# Shaping a nanobody interface against an MmoB/DmpM family protein

The target was an MmoB/DmpM family protein from Actinomycetota. The binding site combined an exposed β-strand with the loops and helical turns near its C terminus.

Target sequence: MSESTEDRFKSDRTSSNRAGVTLMNNQVGHVVAQVMREKGEVTVEELPSMIRLDGDGEIHFNYEEIADALGWADFGNDDFEEIMSTHYGRMVVLDEEVILFANPEDAAEYIGFDLEEVK

Starting nanobody (VHH) sequence: EVQLVESGGGLVQPGGSLTLSCAASGFAVSELTGAWYRQAPGKKRELVAGIRTDGDIYYADSVKGRFTISRDNAKNSVYLQMNSLRAEDTAVYYCAALEYFDGGGRTVRVYWGQGTLVTVSS

This is the structural model for those sequences.
């Protein structure tokens, strides 16, 4: 990797209030996109090889909601990782959901420990 | 496979004490940030205490001076000693391990235990 990860994340800290993911353009990706569009948390743009989901503030990918829409017994972190190629914003991966924060300080209830230590 | 198993929850009177234990498997507790979270009915899950891989410790303001987090590498366990318990400490307590990815920690994965209920009531 030749690019500085720090430089990319610096631009996201400054007040864009935007976060997003790129999903694979497959059946699972379409169902996830539809779930998220119906919740009103993202805009959805379908392209030939990918699906872009973009939103403001906090975006919650709830696994139970996705599993229900797919008709699956469960949906988990490995399933999400399989369809997500890239993201922008701070991503917090939990057991029952992934939360994507446009502003890292809004994730303080999960990572406030490390934010305060980085002085 | 990462697993975290909490124990030690129960019913305790105000002013009492309780020790929560978290036994880890699938990783050494020295390799990931350890943490305790709690969730009271109707409230968001909140970070209570954390212990980093380098040993730095964090406490939420609401528990400072009353709670102590510790780590025992030989037993591969993390502990939360809770003293001077109050009714507002009533919650399900979750042990967690935090794994950071990407340069600068852009992605964090939180591994959870199943939780142990602490009830503070007279």
């Amino acid at each position: 990797m030749s690019e500085s990860t720090e430089d990319r994340f610096k631009s996201d800290r400054t007040s864009s209030n935007r976060a997003g993911v790129t999903l694979m353009n497959n059946q699972v990706g379409h169902v996830v996109a539809q779930v998220m569009r119906e919740k009103g948390e993202v805009t959805v743009e379908e392209l030939p090889s990918m699906i872009r989901l973009d939103g403001d503030g906090e975006i919650h990918f709830n696994y139970e909601e996705i599993a229900d829409a797919l008709g699956w017994a469960d949906f988990g972190n490995d399933d999400f990782e399989e369809i997500m190629s890239t993201h922008y914003g701070r991503m917090v991966v939990l057991d029952e959901e992934v939360i994507l924060f446009a502003n890292p300080e809004d994730a303080a209830e999960y990572i406030g420990f490390d934010l305060e230590e980085v002085k | 496979e990462v697993q975290l198993v909490e124990s030690g929850g129960g019913l305790v009177q105000p002013g009492g004490s309780l020790t929560l234990s978290c036994a880890a498997s699938g990783f050494a507790v020295s390799e990931l940030t350890g943490a305790w979270y709690r969730q009271a009915p109707g409230k968001k899950r909140e970070l209570v205490a954390g212990i980093r891989t380098d040993g730095d410790i964090y406490y939420a303001d609401s528990v400072k001076g009353r709670f102590t987090i510790s780590r025992d590498n030989a037993k591969n366990s993390v502990y939360l000693q809770m003293n001077s318990l109050r009714a507002e400490d009533t919650a399900v307590y979750y042990c967690a391990a935090l794994e950071y990815f990407d340069g600068g920690g852009r992605t964090v994965r939180v591994y959870w235990g199943q939780g142990t209920l602490v009830t503070v009531s007279s």

Nothing was measured in the laboratory: all structures and binding effects were computational predictions. Residues are numbered sequentially along each chain, without an antibody numbering scheme.

In the starting model, the nanobody's CDR3 ran alongside the target strand, with Arg106, Val108 and Val110 pairing through their backbones with target Met91 and Val93. In CDR2, Arg52 and Tyr58 rested against target Phe113. Each mutant was built from the best design so far and compared with it.

## The CDR3 strand and its surroundings

Y58K + R106S left predicted binding about the same and was not kept. Binder Lys58 only grazed target Glu117, where tyrosine had lain against target Phe113. Binder Ser106 lost the arginine's hydrogen bonds to target His87 and Arg90 but retained backbone pairing with Met91, which does not require a long side chain.

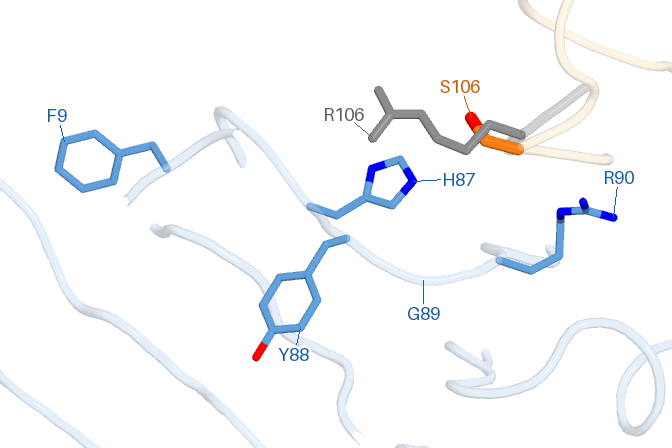
R106S is shown near target His87, Tyr88 and Arg90, with the old side chain gray, the new one orange and target residues blue. Dashes in these pictures mark polar contacts in a single prediction; the text follows the consensus of the predictions, so the two can differ.

G50Q + T107D also had a neutral predicted effect and was set aside. Binder Gln50 hydrogen-bonded to the backbone of target Ile111, and binder Asp107 to target His87 and the Met91 backbone. However, the nanobody shifted and its Arg106 lost backbone pairing with target Met91, which may have offset the gains.

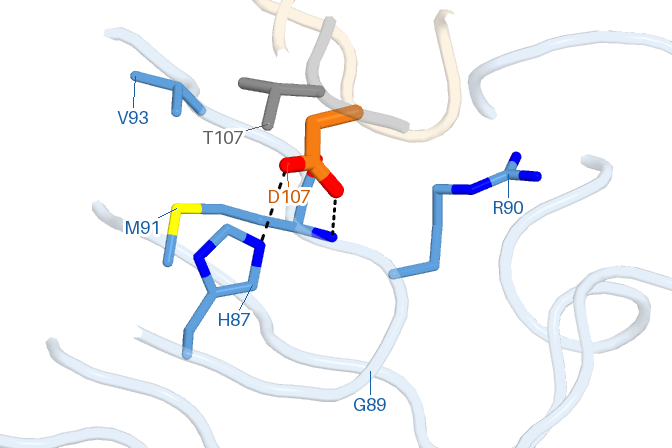
T107D is shown with target His87, Arg90, Met91 and Val93.

V108A + R109W was predicted to impair binding severely. Binder Val108 had leaned on target Ile111, and binder Arg109 on target Asn77 and Val93. The mutant could not be placed reliably. Shrinking one side chain while enlarging its neighbor may have spoiled the strand's fit.

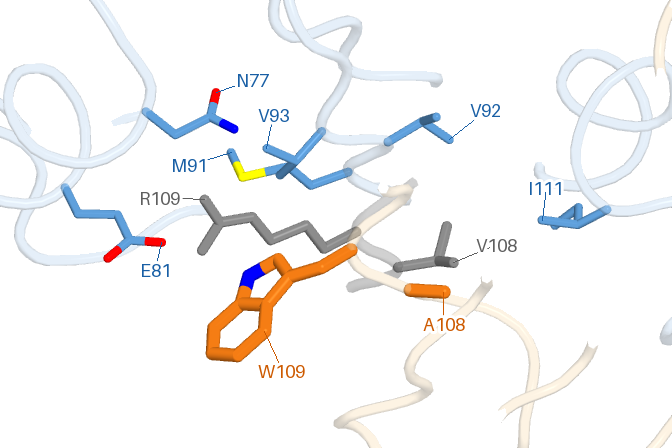
V108A + R109W is laid onto the earlier design's pose, near target Asn77, Met91, Val93 and Ile111.

For G103T + T107E, predicted binding was weaker. Binder Gly103 had skimmed target Thr5 and Phe9, while binder Thr107 had sat against target Met91. Replacing glycine restricts a loop and glutamate adds charge, but without a dependable model the cause remained open.

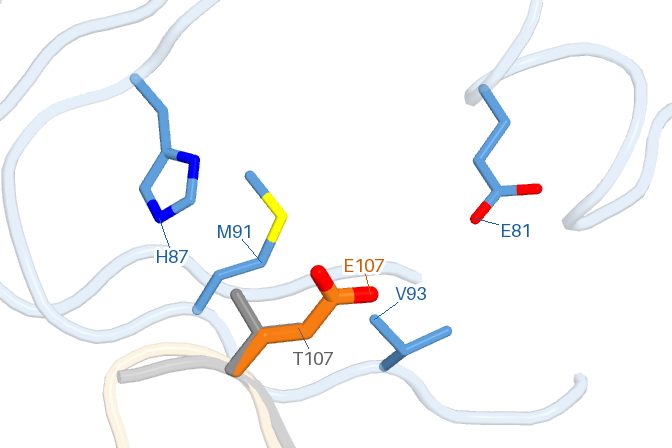
T107E appears beside target Glu81, His87, Met91 and Val93.

G104W + V108F was expected to reduce affinity sharply. Both mutations added aromatic bulk, one where binder Gly104 had brushed target Arg90 and the other where binder Val108 had met target Ile111. No trustworthy complex emerged, so crowding was only a possible explanation.

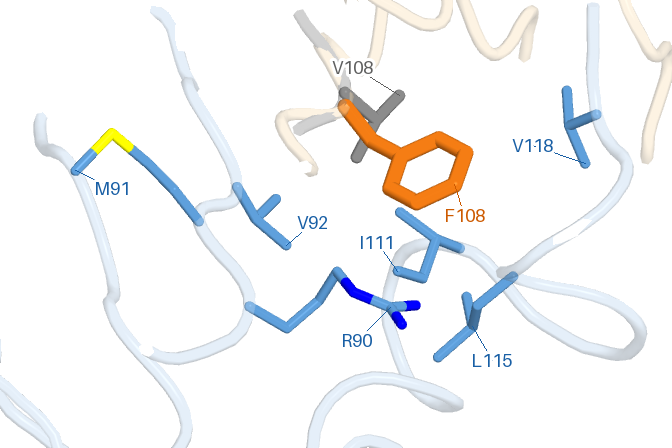
V108F is shown among target Met91, Ile111, Leu115 and Val118.

The predicted effect of Y100P + R109I was strongly negative. Binder Tyr100 had made only glancing contact with target Ile111 and Asp114, whereas binder Arg109 had lain against target Asn77 and Val93. Proline might have distorted CDR3, but the mutant's placement was uncertain and neither mutation could be blamed alone.

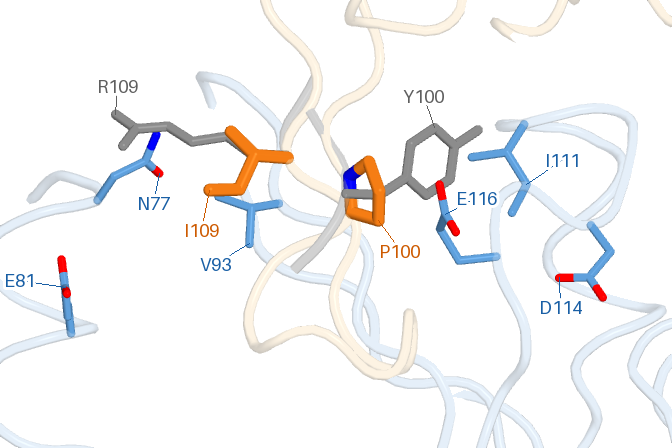
Y100P + R109I appears with target Asn77, Val93, Ile111 and Asp114.

## CDR2 and the surface around target Phe113

D56H + I57W made little difference to predicted binding, so the starting design remained the best so far. Both original residues had been at the fringe of target Phe113, and neither replacement held a lasting contact. Binder Leu98 gained contact with that ring, without evident benefit.

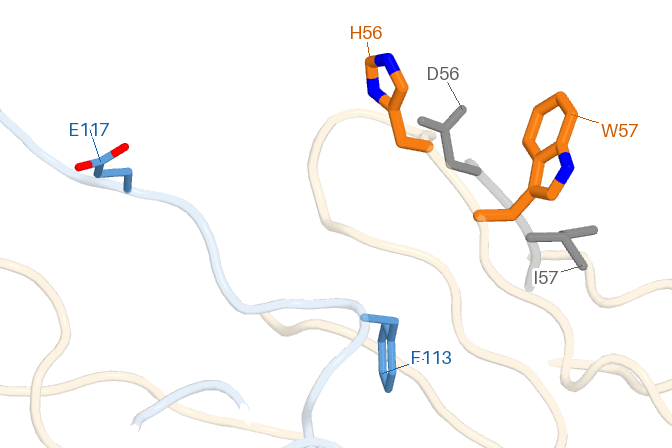
D56H + I57W is shown with target Phe113 and Glu117.

R52F + Y58K was predicted to improve binding, and both mutations were carried forward. Binder Phe52 gave up the arginine's salt bridge to target Asp114 and settled against target Arg8, Phe9 and Phe113, while binder Lys58 met target Thr5 and Phe113. As the nanobody shifted, its Tyr37 gained packing and a hydrogen bond with target Ile111, and its Leu47 reached target Gly112. An aromatic ring plausibly suited this phenylalanine-bearing surface, although its contribution was not isolated.

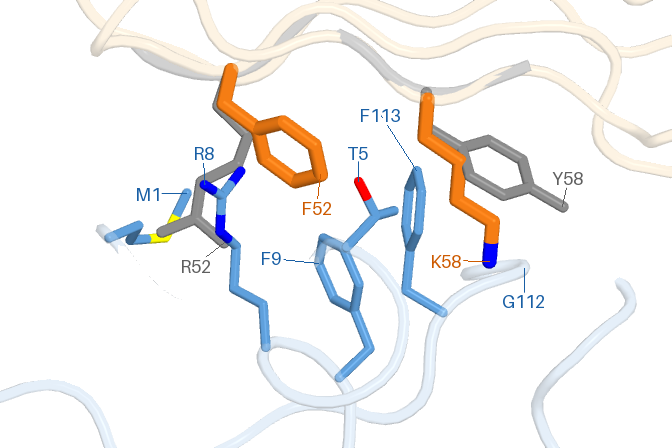
R52F + Y58K is shown near target Thr5, Arg8, Phe9 and Phe113, with the old binder laid onto the new pose.

With D56N + I57K, expected affinity was essentially unchanged, and the pair was dropped. The salt bridge from binder Asp56 to target Arg8 disappeared, and neither new residue engaged the target consistently. In a shifted pose, binder Tyr37 lost its hold on target Ile111, while binder Arg45 and Tyr100 reached target Glu109 and Glu117, respectively, perhaps compensating.

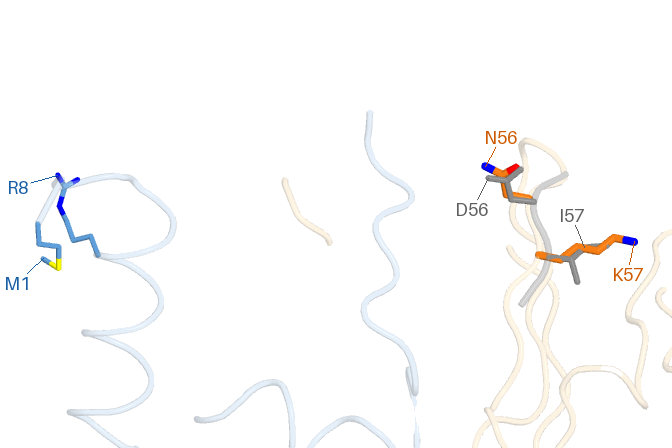
D56N + I57K appears with target Met1 and Arg8.

## CDR3 from the strand to the turn

V108M + R109G was predicted to impair binding greatly. In the best design so far, Arg109 had touched target Val93 and Leu94, hydrogen-bonded to the Val93 backbone and formed a salt bridge with target Asp95. Glycine removed that side chain, while methionine lengthened the one facing target Ile111. The strand may have loosened, though no reliable pose was available to show it.

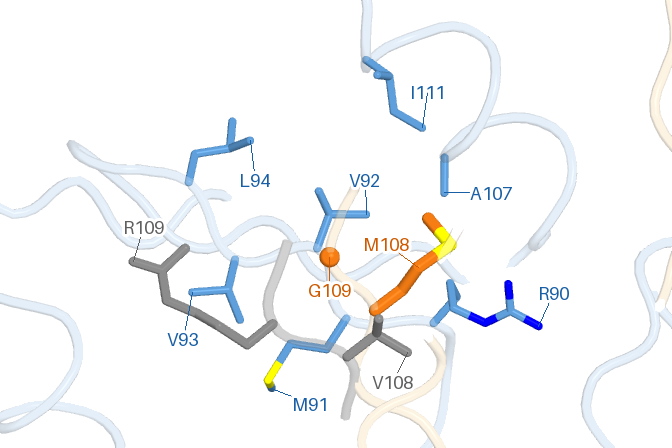
V108M + R109G is shown with target Met91, Val93, Leu94 and Ile111.

T107W + R109V gave much weaker predicted binding. Binder Thr107 had hydrogen-bonded to target His87 and rested on Met91, a spot that may have been too tight for tryptophan. Binder Val109 could not reproduce the salt bridge to target Asp95. The new contacts could not be established.

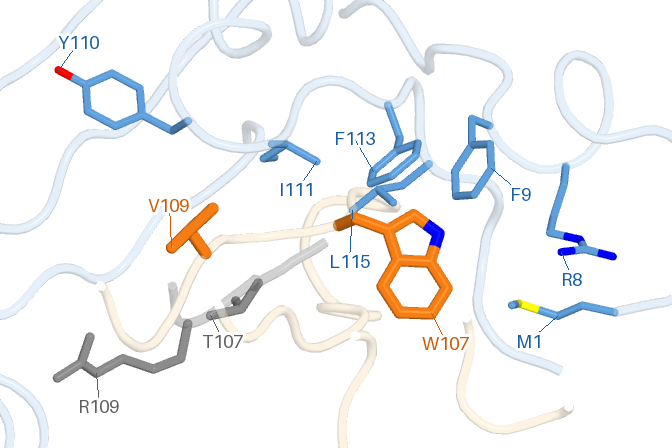
T107W + R109V is laid onto the earlier design's pose, with target Arg8, Phe9, Tyr110, Ile111 and Phe113.

For D54E + V110R, the predicted effect was markedly negative. Binder Asp54 had scarcely reached target Arg8, but binder Val110 had paired with the backbone of target Val93. Exchanging a strand-favoring valine for a long, charged residue may have disturbed that pairing, although the complex was too uncertain to confirm this.

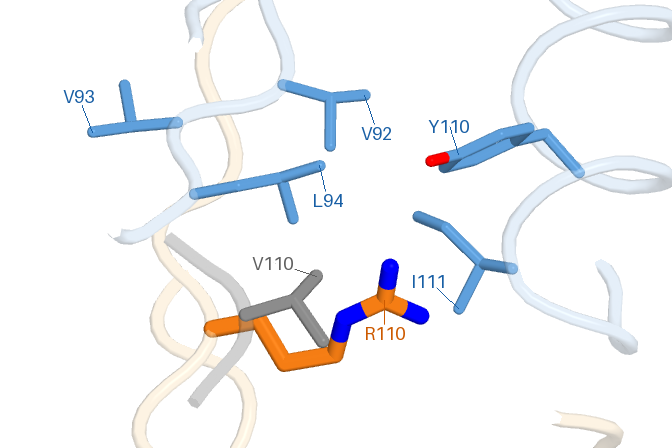
V110R appears near target Val93, Leu94, Tyr110 and Ile111.

R106S + R109I was expected to enhance affinity, and both mutations joined the best design so far. Binder Ser106 kept its pairing with target Met91 and added hydrogen bonds to target His87 and Arg90. Binder Ile109 retained only packing against target Val93. The pose shifted, bringing binder Ala35 onto target Phe113 and letting binder Lys58 bond to the backbone of target Gly112, while binder Tyr37 lost its bond to target Tyr110.

Both mutations had appeared earlier, with other partners and before Phe52 was present, without a predicted gain. Their value therefore seemed to depend on the surrounding sequence.

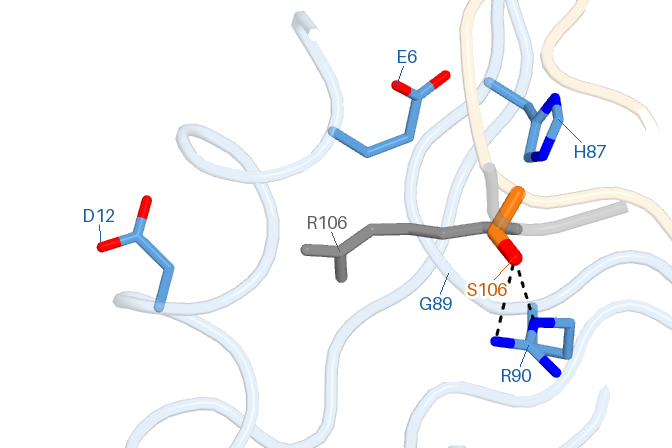
R106S is shown beside target His87, Gly89 and Arg90.

D56G + G103P gave stronger predicted binding and was carried forward. Binder position 56 had no persistent contact before or after, whereas binder Pro103 now lay against target His87. Binder Gly105 gained a backbone hydrogen bond to that histidine, and binder Tyr100 engaged target Glu116, although binder Ser106 lost its bond to target Arg90. Proline may have steadied the turn, but an indirect contribution from Gly56 could not be excluded.

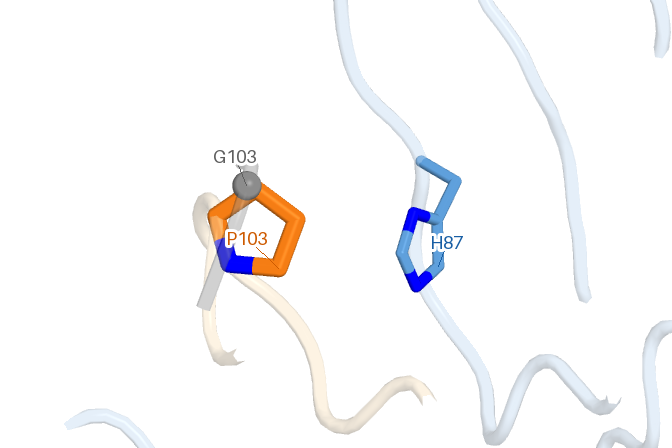
G103P is shown with target His87.

## Contacts with the target's strand and C-terminal helix

K58Y + I109Y was expected to reduce affinity substantially. Binder Lys58 had bonded to the backbone of target Gly112, lain along Phe113 and formed a salt bridge with Glu117; tyrosine merely brushed target Thr5. Binder Tyr109 added contact with target Asn77 and a hydrogen bond to Glu81. However, the nanobody shifted, and its Phe52, Leu98 and Tyr100 lost interactions with the target helix, which probably outweighed those additions.

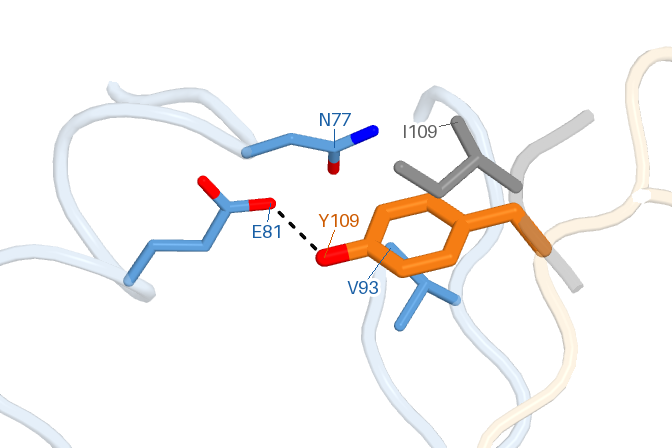
I109Y appears with target Asn77, Glu81 and Val93.

K58Y + V108M had a strongly negative predicted effect. It removed the charge facing target Glu117 and replaced the compact valine nestled against target Leu115 and Val118. Either loss could have mattered, and no credible pose was found to distinguish them.

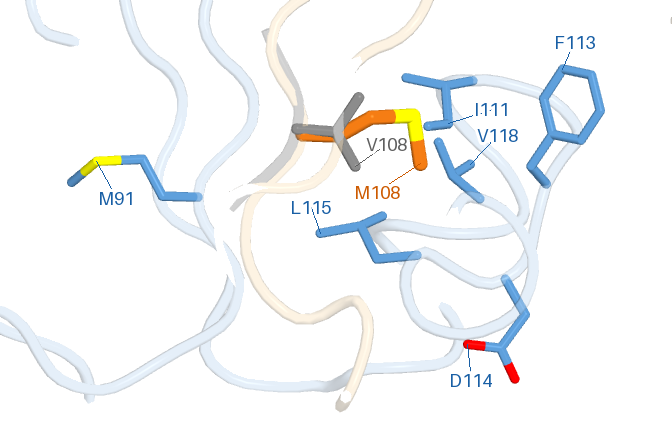
V108M is laid onto the earlier design's pose, among target Met91, Ile111, Leu115 and Val118.

L98S + V108E was predicted to impair binding heavily. Binder Leu98 had contacted target Phe113 and Val118, and binder Val108 had contacted target Leu115 and Val118. The mutant's position was unresolved, but polar and charged groups were probably poor partners for this hydrophobic patch, because burying them costs their interactions with water.

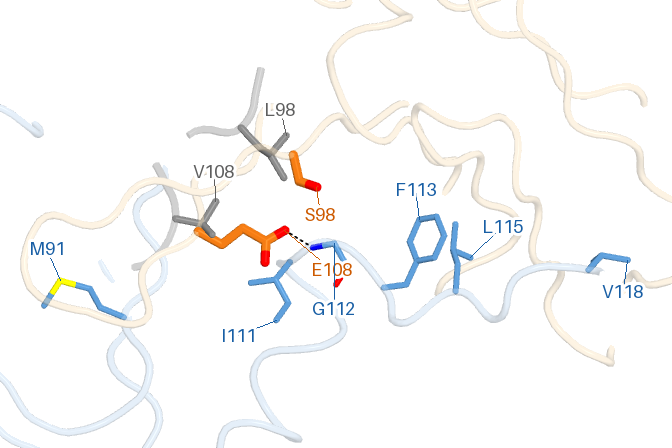
L98S + V108E is shown near target Met91, Phe113, Leu115 and Val118.

With Y100F + I109L, predicted binding was far weaker. Binder Phe100 lacked tyrosine's hydroxyl and lost the hydrogen bond to target Glu116, along with packing against Glu116 and Lys119. It kept target Leu115 and Val118 and added Ile111, while binder Leu109 still touched target Val93. Elsewhere, binder Phe52 traded target Glu117 for Val118, binder Leu98 left that valine, and binder Pro103 left target His87. These conservative mutations apparently unsettled a wider network, though their individual shares were unknown.

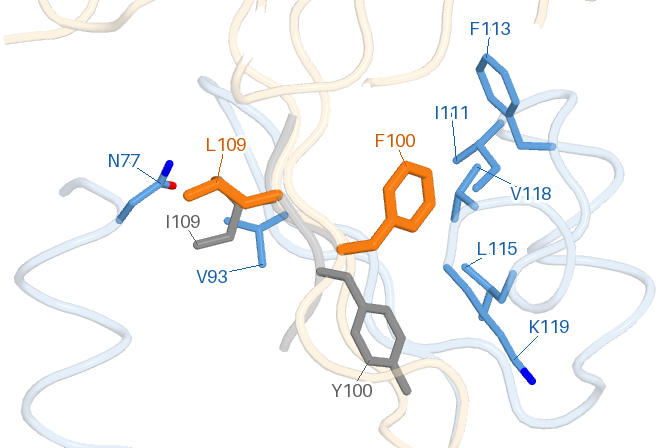
Y100F + I109L appears with target Val93, Ile111, Leu115, Val118 and Lys119.

## The interface as a whole

The best design overall carried R52F + D56G + Y58K + G103P + R106S + R109I. Its predicted binding was far stronger than that of the starting nanobody, and its interface was modelled with confidence.

Final sequence: EVQLVESGGGLVQPGGSLTLSCAASGFAVSELTGAWYRQAPGKKRELVAGIFTDGGIKYADSVKGRFTISRDNAKNSVYLQMNSLRAEDTAVYYCAALEYFDPGGSTVIVYWGQGTLVTVSS

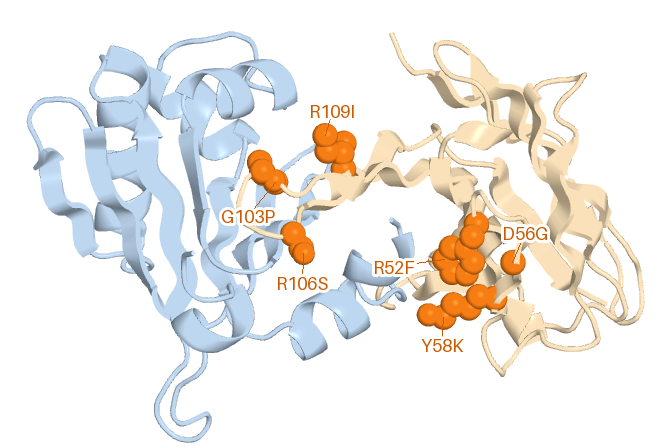
The final complex is shown with the target pale blue, the binder pale orange and the side chains that differ from the start as orange spheres.

The predictions favored a binder that paired its CDR3 backbone with target Met91 and Val93. Compact, β-branched residues suited that stretch: binder Thr107, Val108, Ile109 and Val110. Just before it, the favored design had a rigid Pro103 against target His87 and a small, polar Ser106 beside target Arg90 and Glu116.

They also favored enclosing target Phe113 with binder Thr33, Ala35, Leu47, Leu98 and the aromatic Phe52. Polar interactions bordered this patch: binder Tyr37 bonded to the backbone of target Ile111, the positive binder Lys58 paired with target Glu117, and binder Tyr100 bonded to target Glu116 while covering the helix.

The clearest thing to avoid was replacing binder Val108, since smaller, larger and charged substitutes all accompanied large predicted losses. Mutants with tryptophan or glutamate at binder position 107, arginine at 110 or serine at 98 also fared poorly, as did those removing Lys58 or the Tyr100 hydroxyl once these had engaged the helix. Because mutations came in pairs, these preferences remained inferences. Overall, the predictions favored a compact paired strand, hydrophobic cover for target Phe113, Leu115 and Val118, and polar partners for the neighboring glutamates.